Tuning a minibinder against a bacterial DUF2239 protein

The starting design was an 83-residue minibinder that rested its second and third helices against a bacterial DUF2239 domain-containing protein. All structures and effects on binding described here were computed, not measured in a laboratory.

Target: MSETMDEPRYTAFAGVRLLASGARRDVLLAVKAHHDAGGDPVLVFEDATGRQLDFDLRGTPEQVVARVAAPRAGPGRPKLGVVSREVSLLPRHWEWLEQQPNGSSAALRRLVDEARKREPDRARARRVREAAGRFMWAMAGDLPGFEEASRALYAGDAKRLGTLVRTWPKDVRAHLLALSEEAARLERPPSVETRANPRGR

Starting binder: SELEEALKYAIALLKILNRIEERAEKGDSDSITKEEYQKVKDLFEDFHEHYKKSNSPEIRALSRLLRKRYRKFRRFLSKARRR

Modelled complex:
């Protein structure tokens, strides 16, 4: 259960249609196949953050997978499911990180994972809501009712959000509402007296 | 201010989008570089961060403009990729 939350999930859209959802490697392979077949450009979102991920699709599927799954050619090589970003830290932070066994990137991942494990449900709910917002911004910005839907999302008004996005493309709507529902679940008090066990999902 | 930051990203984004669209109108099907594509996405997301923090009518008006221009950009990408 907690281990599933540590494995990043991604959702890829070709236009407004769901192309693939799941682990980074599975989504990568689906996106590569779609691209090689001459398909429409794909947007890939990390579910937990709503940030877009760009894959390097050059070469054969084997080469693409090898770039993501490759063993370390040197310290800090990305593993499957990681994304590179530029980060600025104080010199003393870099000094400490560079002294860590296994290198700065591994140390940072460990520290971030520790912080995430201690994150209260309300903070996680806010992050999921932000992810929904980024997804919506990228995918639905020109759709009718976007401004009201954006306000409803950030207000946590799931009922109003559902009504406002009723006419949106099915796969976009479904993903947005799934993220919104996840945020709402994380915000609900666990001590609701009427539920002994959540309905099977 | 939120408006000053939002305007910075909006201006930069519109300049890139205008340049891309002008090249496309001239029939240059290879007009979008990887760097331009990434910069458009980054600036659009940067603007979004300020949009989320503000109820300013000016930022909302910029948002409507940028969202329309981004849709046009995405549609252009779709057509370019089919070749």
């Amino acid at each position: 259960m907690s281990e599933t939350m540590d494995e990043p999930r991604y959702t890829a859209f070709a236009g407004v249609r769901l192309l693939a959802s799941g682990a980074r490697r599975d989504v990568l392979l689906a996106v590569k196949a779609h691209h090689d077949a001459g398909g429409d450009p794909v947007l890939v979102f990390e579910d937990a953050t709503g940030r877009q991920l760009d894959f390097d699709l050059r070469g054969t599927p084997e080469q693409v997978v090898a770039r993501v799954a490759a063993p370390r050619a040197g310290p800090g090589r990305p593993k499957l499911g990681v994304v590179s970003r530029e980060v600025s830290l104080l010199p003393r932070h870099w000094e400490w990180l560079e002294q860590q066994p296994n290198g700065s990137s591994a140390a940072l991942r460990r520290l971030v994972d520790e912080a995430r494990k201690r994150e209260p449900d309300r903070a996680r709910a806010r992050r999921v809501r932000e992810a929904a917002g980024r997804f919506m911004w990228a995918m639905a910005g020109d759709l009718p009712g976007f401004e009201e839907a954006s306000r409803a999302l950030y207000a946590g008004d799931a009922k109003r959000l559902g009504t406002l996005v009723r006419t949106w493309p099915k796969d976009v709507r479904a993903h947005l509402l799934a993220l919104s529902e996840e945020a709402a679940r994380l915000e609900r008090p666990p001590s609701v007296e009427t539920r002994a066990n959540p309905r099977g999902r | 201010s939120e408006l000053e930051e939002a305007l910075k990203y909006a201006i930069a984004l519109l300049k890139i989008l205008n340049r891309i669209e002008e090249r496309a109108e001239k029939g240059d099907s290879d007009s979008i570089t990887k760097e331009e594509y990434q910069k458009v996405k980054d600036l659009f997301e940067d603007f979004h961060e300020h949009y989320k923090k503000s109820n300013s009518p000016e930022i909302r008006a910029l948002s409507r403009l940028l969202r329309k221009r981004y849709r046009k950009f995405r549609r252009f990408l779709s057509k370019a990729r089919r070749r």

The binder's F44, F47, H48, Y51 and R67 gathered around the target's W137. Nearby, its K41, R64, R67 and R71 formed salt bridges, pairings of opposite charges, with the target's D54, E147 and D142. Each candidate was compared with the baseline, the best design up to that point.

The first candidate changed E to M at position 45, E to D at 49, Y to L at 70 and R to V at 74, and predicted binding deteriorated sharply. R74 had leaned on target L43, while the others had only grazed the surface. The candidate could not be placed reliably, so its contacts offered no explanation.

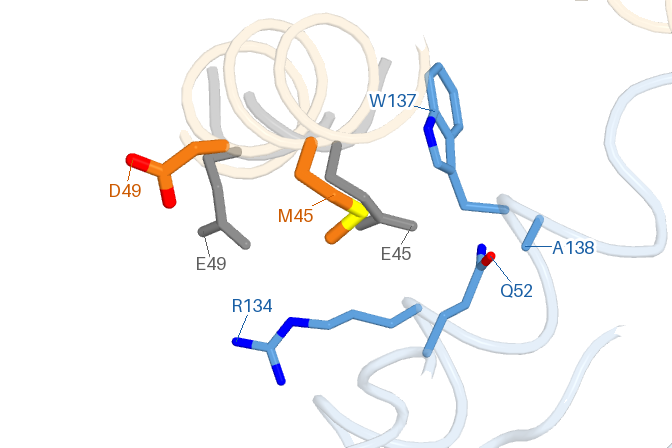
E to M at 45 and E to D at 49, overlaid on the earlier pose, with old side chains gray, new ones orange and target Q52, R134, W137 and A138 blue. In every panel, a dashed line is a polar contact in that particular model; the description keeps to bonds found in a majority of the models.

Following Q to M at position 38 and R to A at 74, predicted binding was enhanced. M38 settled against target D54, which the glutamine had only brushed, while A74 let go of target L43. Binder Y70 and R71 gained hydrogen bonds to target Q52 and the A138 backbone, respectively, perhaps reflecting a better-seated third helix. Both substitutions entered the baseline.

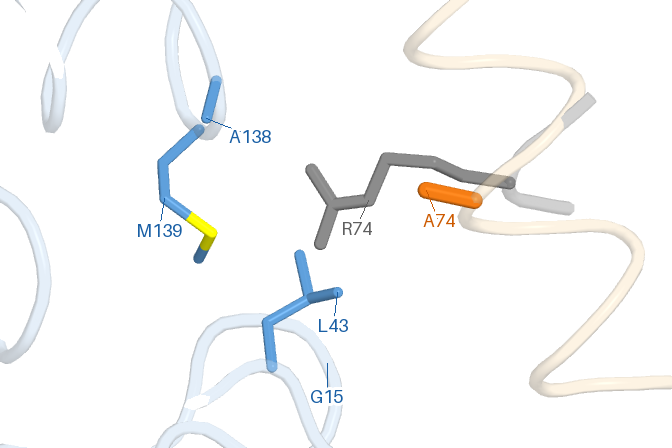
R to A at 74, with target L43, A138 and M139.

The complex bearing F to L at position 44 and K to E at 52 was predicted to be far looser than the baseline's. L44 still touched target W137, and position 52 traded a salt bridge with target E130 for a hydrogen bond to that tryptophan. Binder F47 and Y51 both came away from it, suggesting a loss of aromatic packing that new salt bridges to target R51 could not offset.

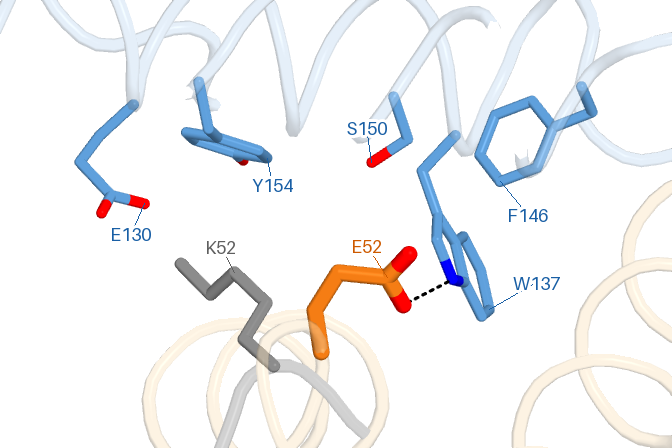
K to E at 52, with target E130, W137 and Y154.

Carrying E to Y at position 45, H to Y at 48, R to N at 71 and R to M at 81, the binder was expected to bind far worse. H48 had lain against target R134 and W137, and R71 had paired with target D142. Extra bulk or lost charge may have hurt, but no dependable pose emerged to show it.

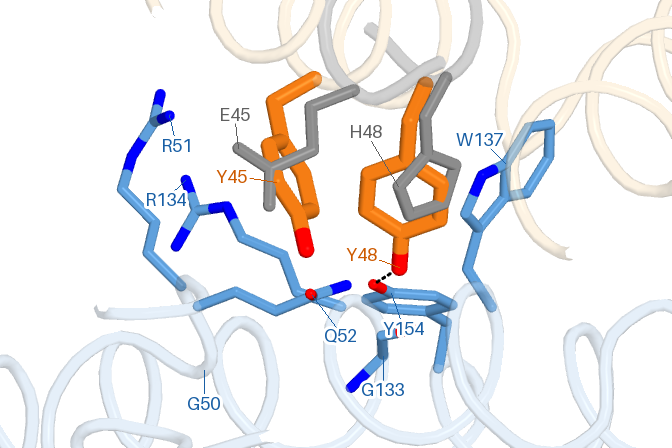
H to Y at 48 and E to Y at 45, with target R51, Q52, R134 and W137.

Together, K to R at position 41, E to D at 49, K to H at 52 and A to I at 74 were a predicted gain for binding. R41 kept the salt bridge to target D54, and the shorter D49 paired with target R51 and R134. H52 stayed against target Y154, giving up the E130 bridge but also removing a positive charge near R134. I74 offered target L43 a hydrophobic partner. No substitution could be credited alone, and all four joined the baseline.

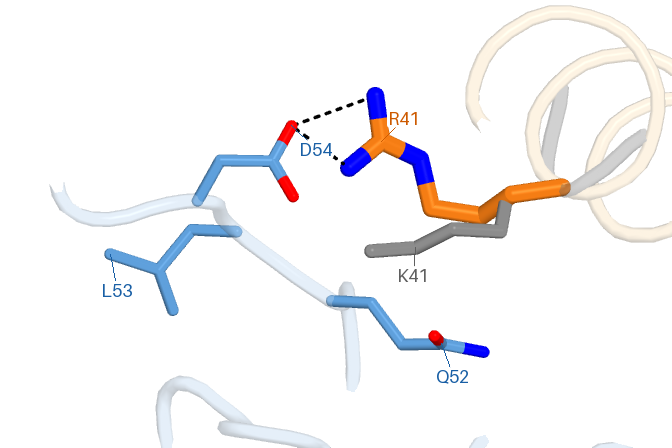
K to R at 41, with target Q52, L53 and D54.

Next came E to T at position 45, R to K at 67, K to E at 72 and R to V at 75; against the new baseline, modelled binding deteriorated greatly. K67 preserved the arginine's contacts, and position 72 remained off the interface. However, T45 and V75 gave up salt bridges to target R51 and D142, and binder R64 left target E147, losses that may have added up.

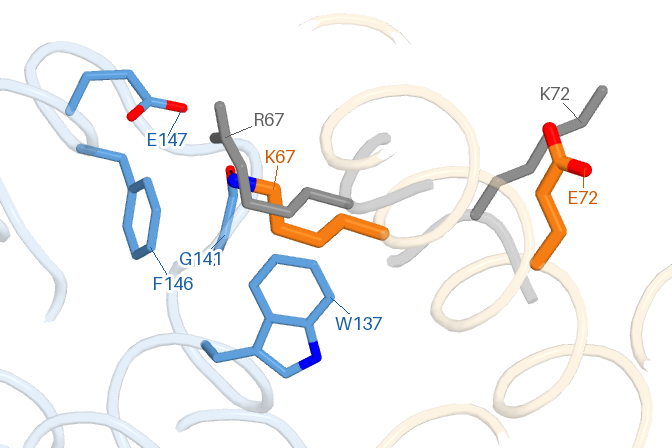
R to K at 67 and K to E at 72, with target W137, G141, F146 and E147.

After Y to R at position 37, R to H at 64, S to Q at 78 and R to A at 82, computed binding was much reduced. Q78 gained packing against target P41, and positions 37 and 82 had little contact to lose. H64, shorter and mostly uncharged, dropped the salt bridge to target E147, a plausible contributor.

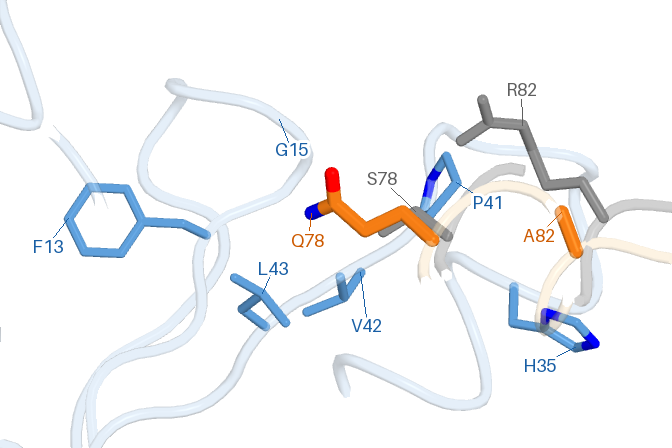
S to Q at 78 and R to A at 82, with the old binder overlaid on the new pose near target P41, V42 and L43.

With R to K at position 67 and S to T at 78, the predicted complex was far looser. T78 sat more snugly against target D40 and P41. K67 kept its packing, but this time lost the hydrogen bond to the target's G141 backbone and the bridge to E147. Lysine's single amine may hold both partners less reliably than arginine's broad head.

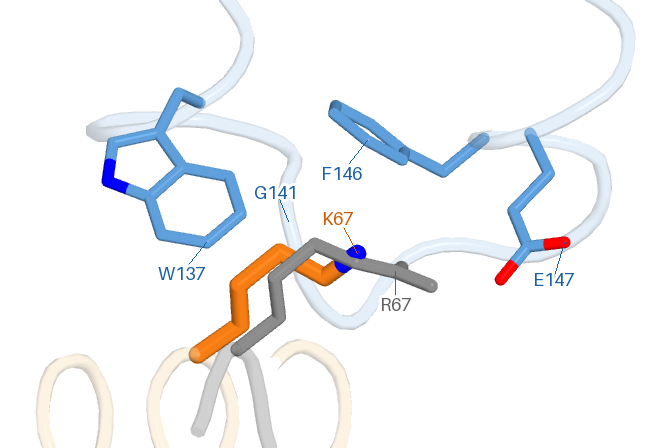
R to K at 67, with target W137, G141, F146 and E147.

A candidate carrying F to A at position 44, E to K at 45, R to V at 75 and R to P at 81 was predicted to bind far worse. A44 no longer reached target W137, K45 put a positive charge beside target R134, and V75 lost the pairing with target D142. Proline may also have disturbed the end of the helix.

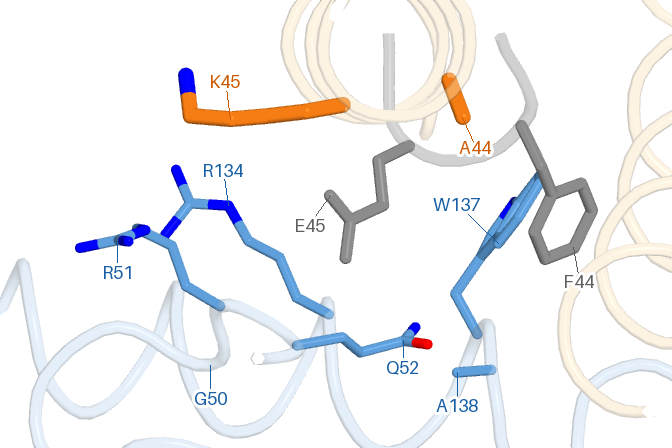
E to K at 45 and F to A at 44, with target R51, R134 and W137.

Changing R to Y at position 41, F to M at 44, S to G at 63 and R to Q at 67 was a loss for modelled binding. M44 retained its contacts with target W137, which G63 only skimmed. Neutral Y41 and Q67 could not form salt bridges with target D54 and E147, and binder K34's new bridge to D54 apparently fell short of compensating.

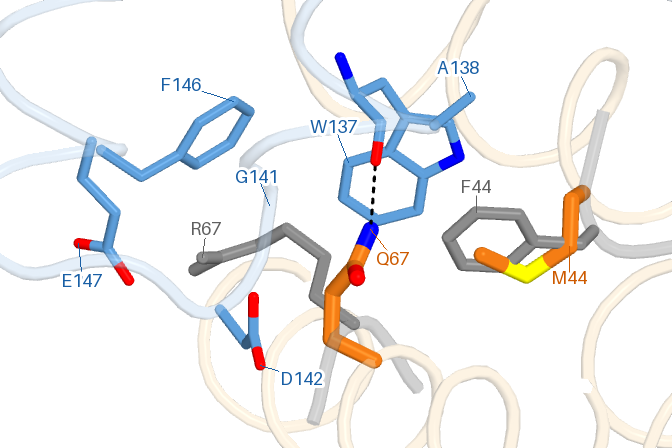
R to Q at 67 and F to M at 44, with target W137, G141 and E147.

Another candidate combined K to H at position 68, L to M at 77, S to E at 78 and R to A at 81, and predicted binding deteriorated. Each glancing contact became firmer: H68 met target D142, M77 and A81 met target P41, and E78 hydrogen-bonded to the target's G15 backbone. The cost may have lain elsewhere, as binder F44 lost its backbone hydrogen bond to target W137 and binder R64 its packing against target E147.

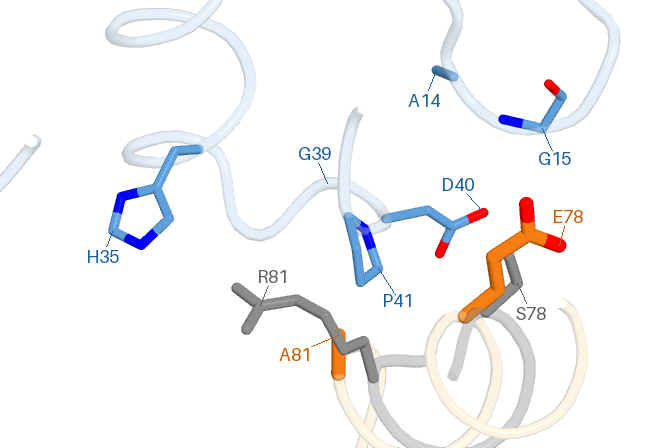
S to E at 78 and R to A at 81, with target G15, D40 and P41.

Following R to D at position 71 and S to T at 78, predicted binding was greatly reduced. R71 had hydrogen-bonded to the target's A138 backbone and lain against M139 and D142. D71 held none of these, and the binder shifted, although T78 touched target P41. A short acid probably suited the neighborhood of D142 poorly.

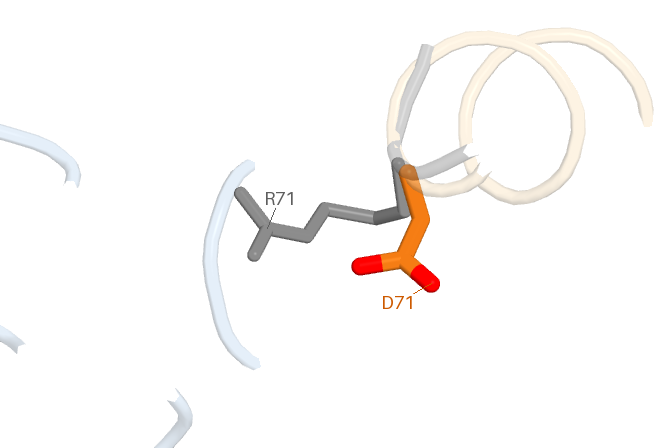
R to D at 71, with the old binder overlaid on the new pose and no target residue near enough to draw.

The complex bearing M to Q at position 38 and E to T at 45 was predicted to be about as tight as the baseline's. T45 surrendered its bonds to target R51 and Q52, while Q38 and H48 gained hydrogen bonds to target D54 and Y154. Either E45 was dispensable or the gains balanced its loss. The baseline stayed.

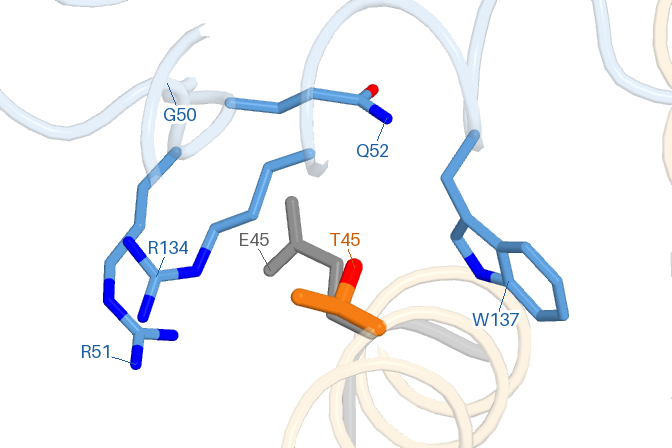
E to T at 45, with target R51, Q52, R134 and W137.

Carrying N to D at position 18 and S to T at 29, the binder was expected to bind much like the baseline. These sites, in the first helix and a loop, made no lasting target contact before or after, and neither substitution was kept.

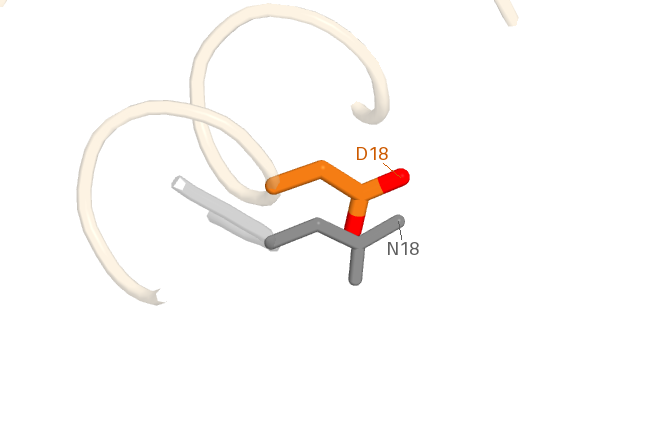
N to D at 18, with no target residue near enough to draw.

The combination of H to F at position 48, R to K at 64, R to K at 71 and R to E at 75 was a large predicted loss for binding. F48 packed as the histidine had. K71 paired with target D142 but lost the A138 backbone bond, while K64 and E75 let go of target E147 and D142. Arginine's reach and hydrogen bonding may have mattered alongside its charge.

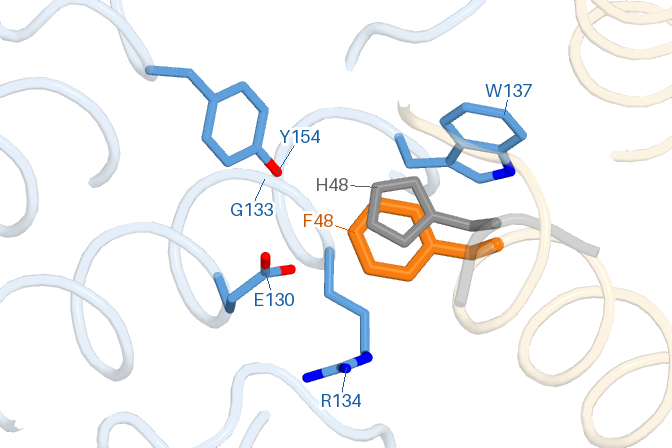
H to F at 48, with target G133, R134 and W137.

The best design was therefore the fifth candidate, predicted to bind far better than the start, from which it differed by M38, R41, D49, H52 and I74.

Final binder: SELEEALKYAIALLKILNRIEERAEKGDSDSITKEEYMKVRDLFEDFHDHYHKSNSPEIRALSRLLRKRYRKFIRFLSKARRR

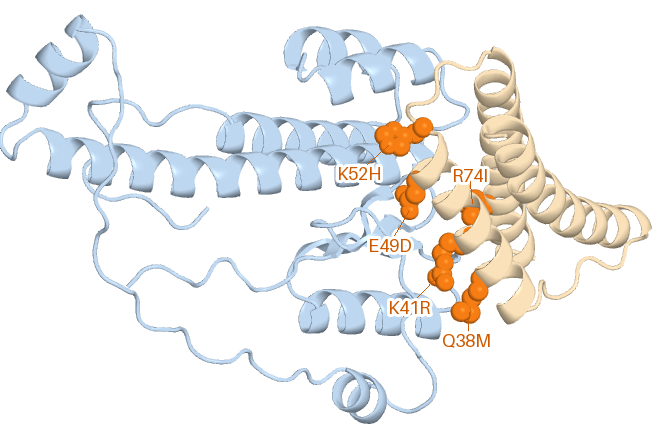
The final complex, with the target pale blue, the binder pale orange and side chains that differ from the start as orange spheres.

The predictions favored a binder that wrapped target W137 with the rings of F44, F47 and H48, supported by S63 and R67. Along the third helix they favored arginines: 64 and 67 facing target E147, and 71 and 75 facing target D142, with 67 and 71 also bonding to the target's backbone. The best design added a positive residue at 41 for target D54, an acid at 49 for target R51 and R134, histidine at 52 against target Y154, tyrosine at 70 for target Q52 and A138, and a hydrophobic side chain at 74 for target L43. Positions 38 and 45 showed some latitude.

The predictions disfavored candidates that replaced F44 or those arginines, even with lysine, or that put like charges near each other, and extra packing around target P41 did not rescue any of them. Because substitutions always came in groups, these preferences were inferred from recurring patterns rather than established one residue at a time.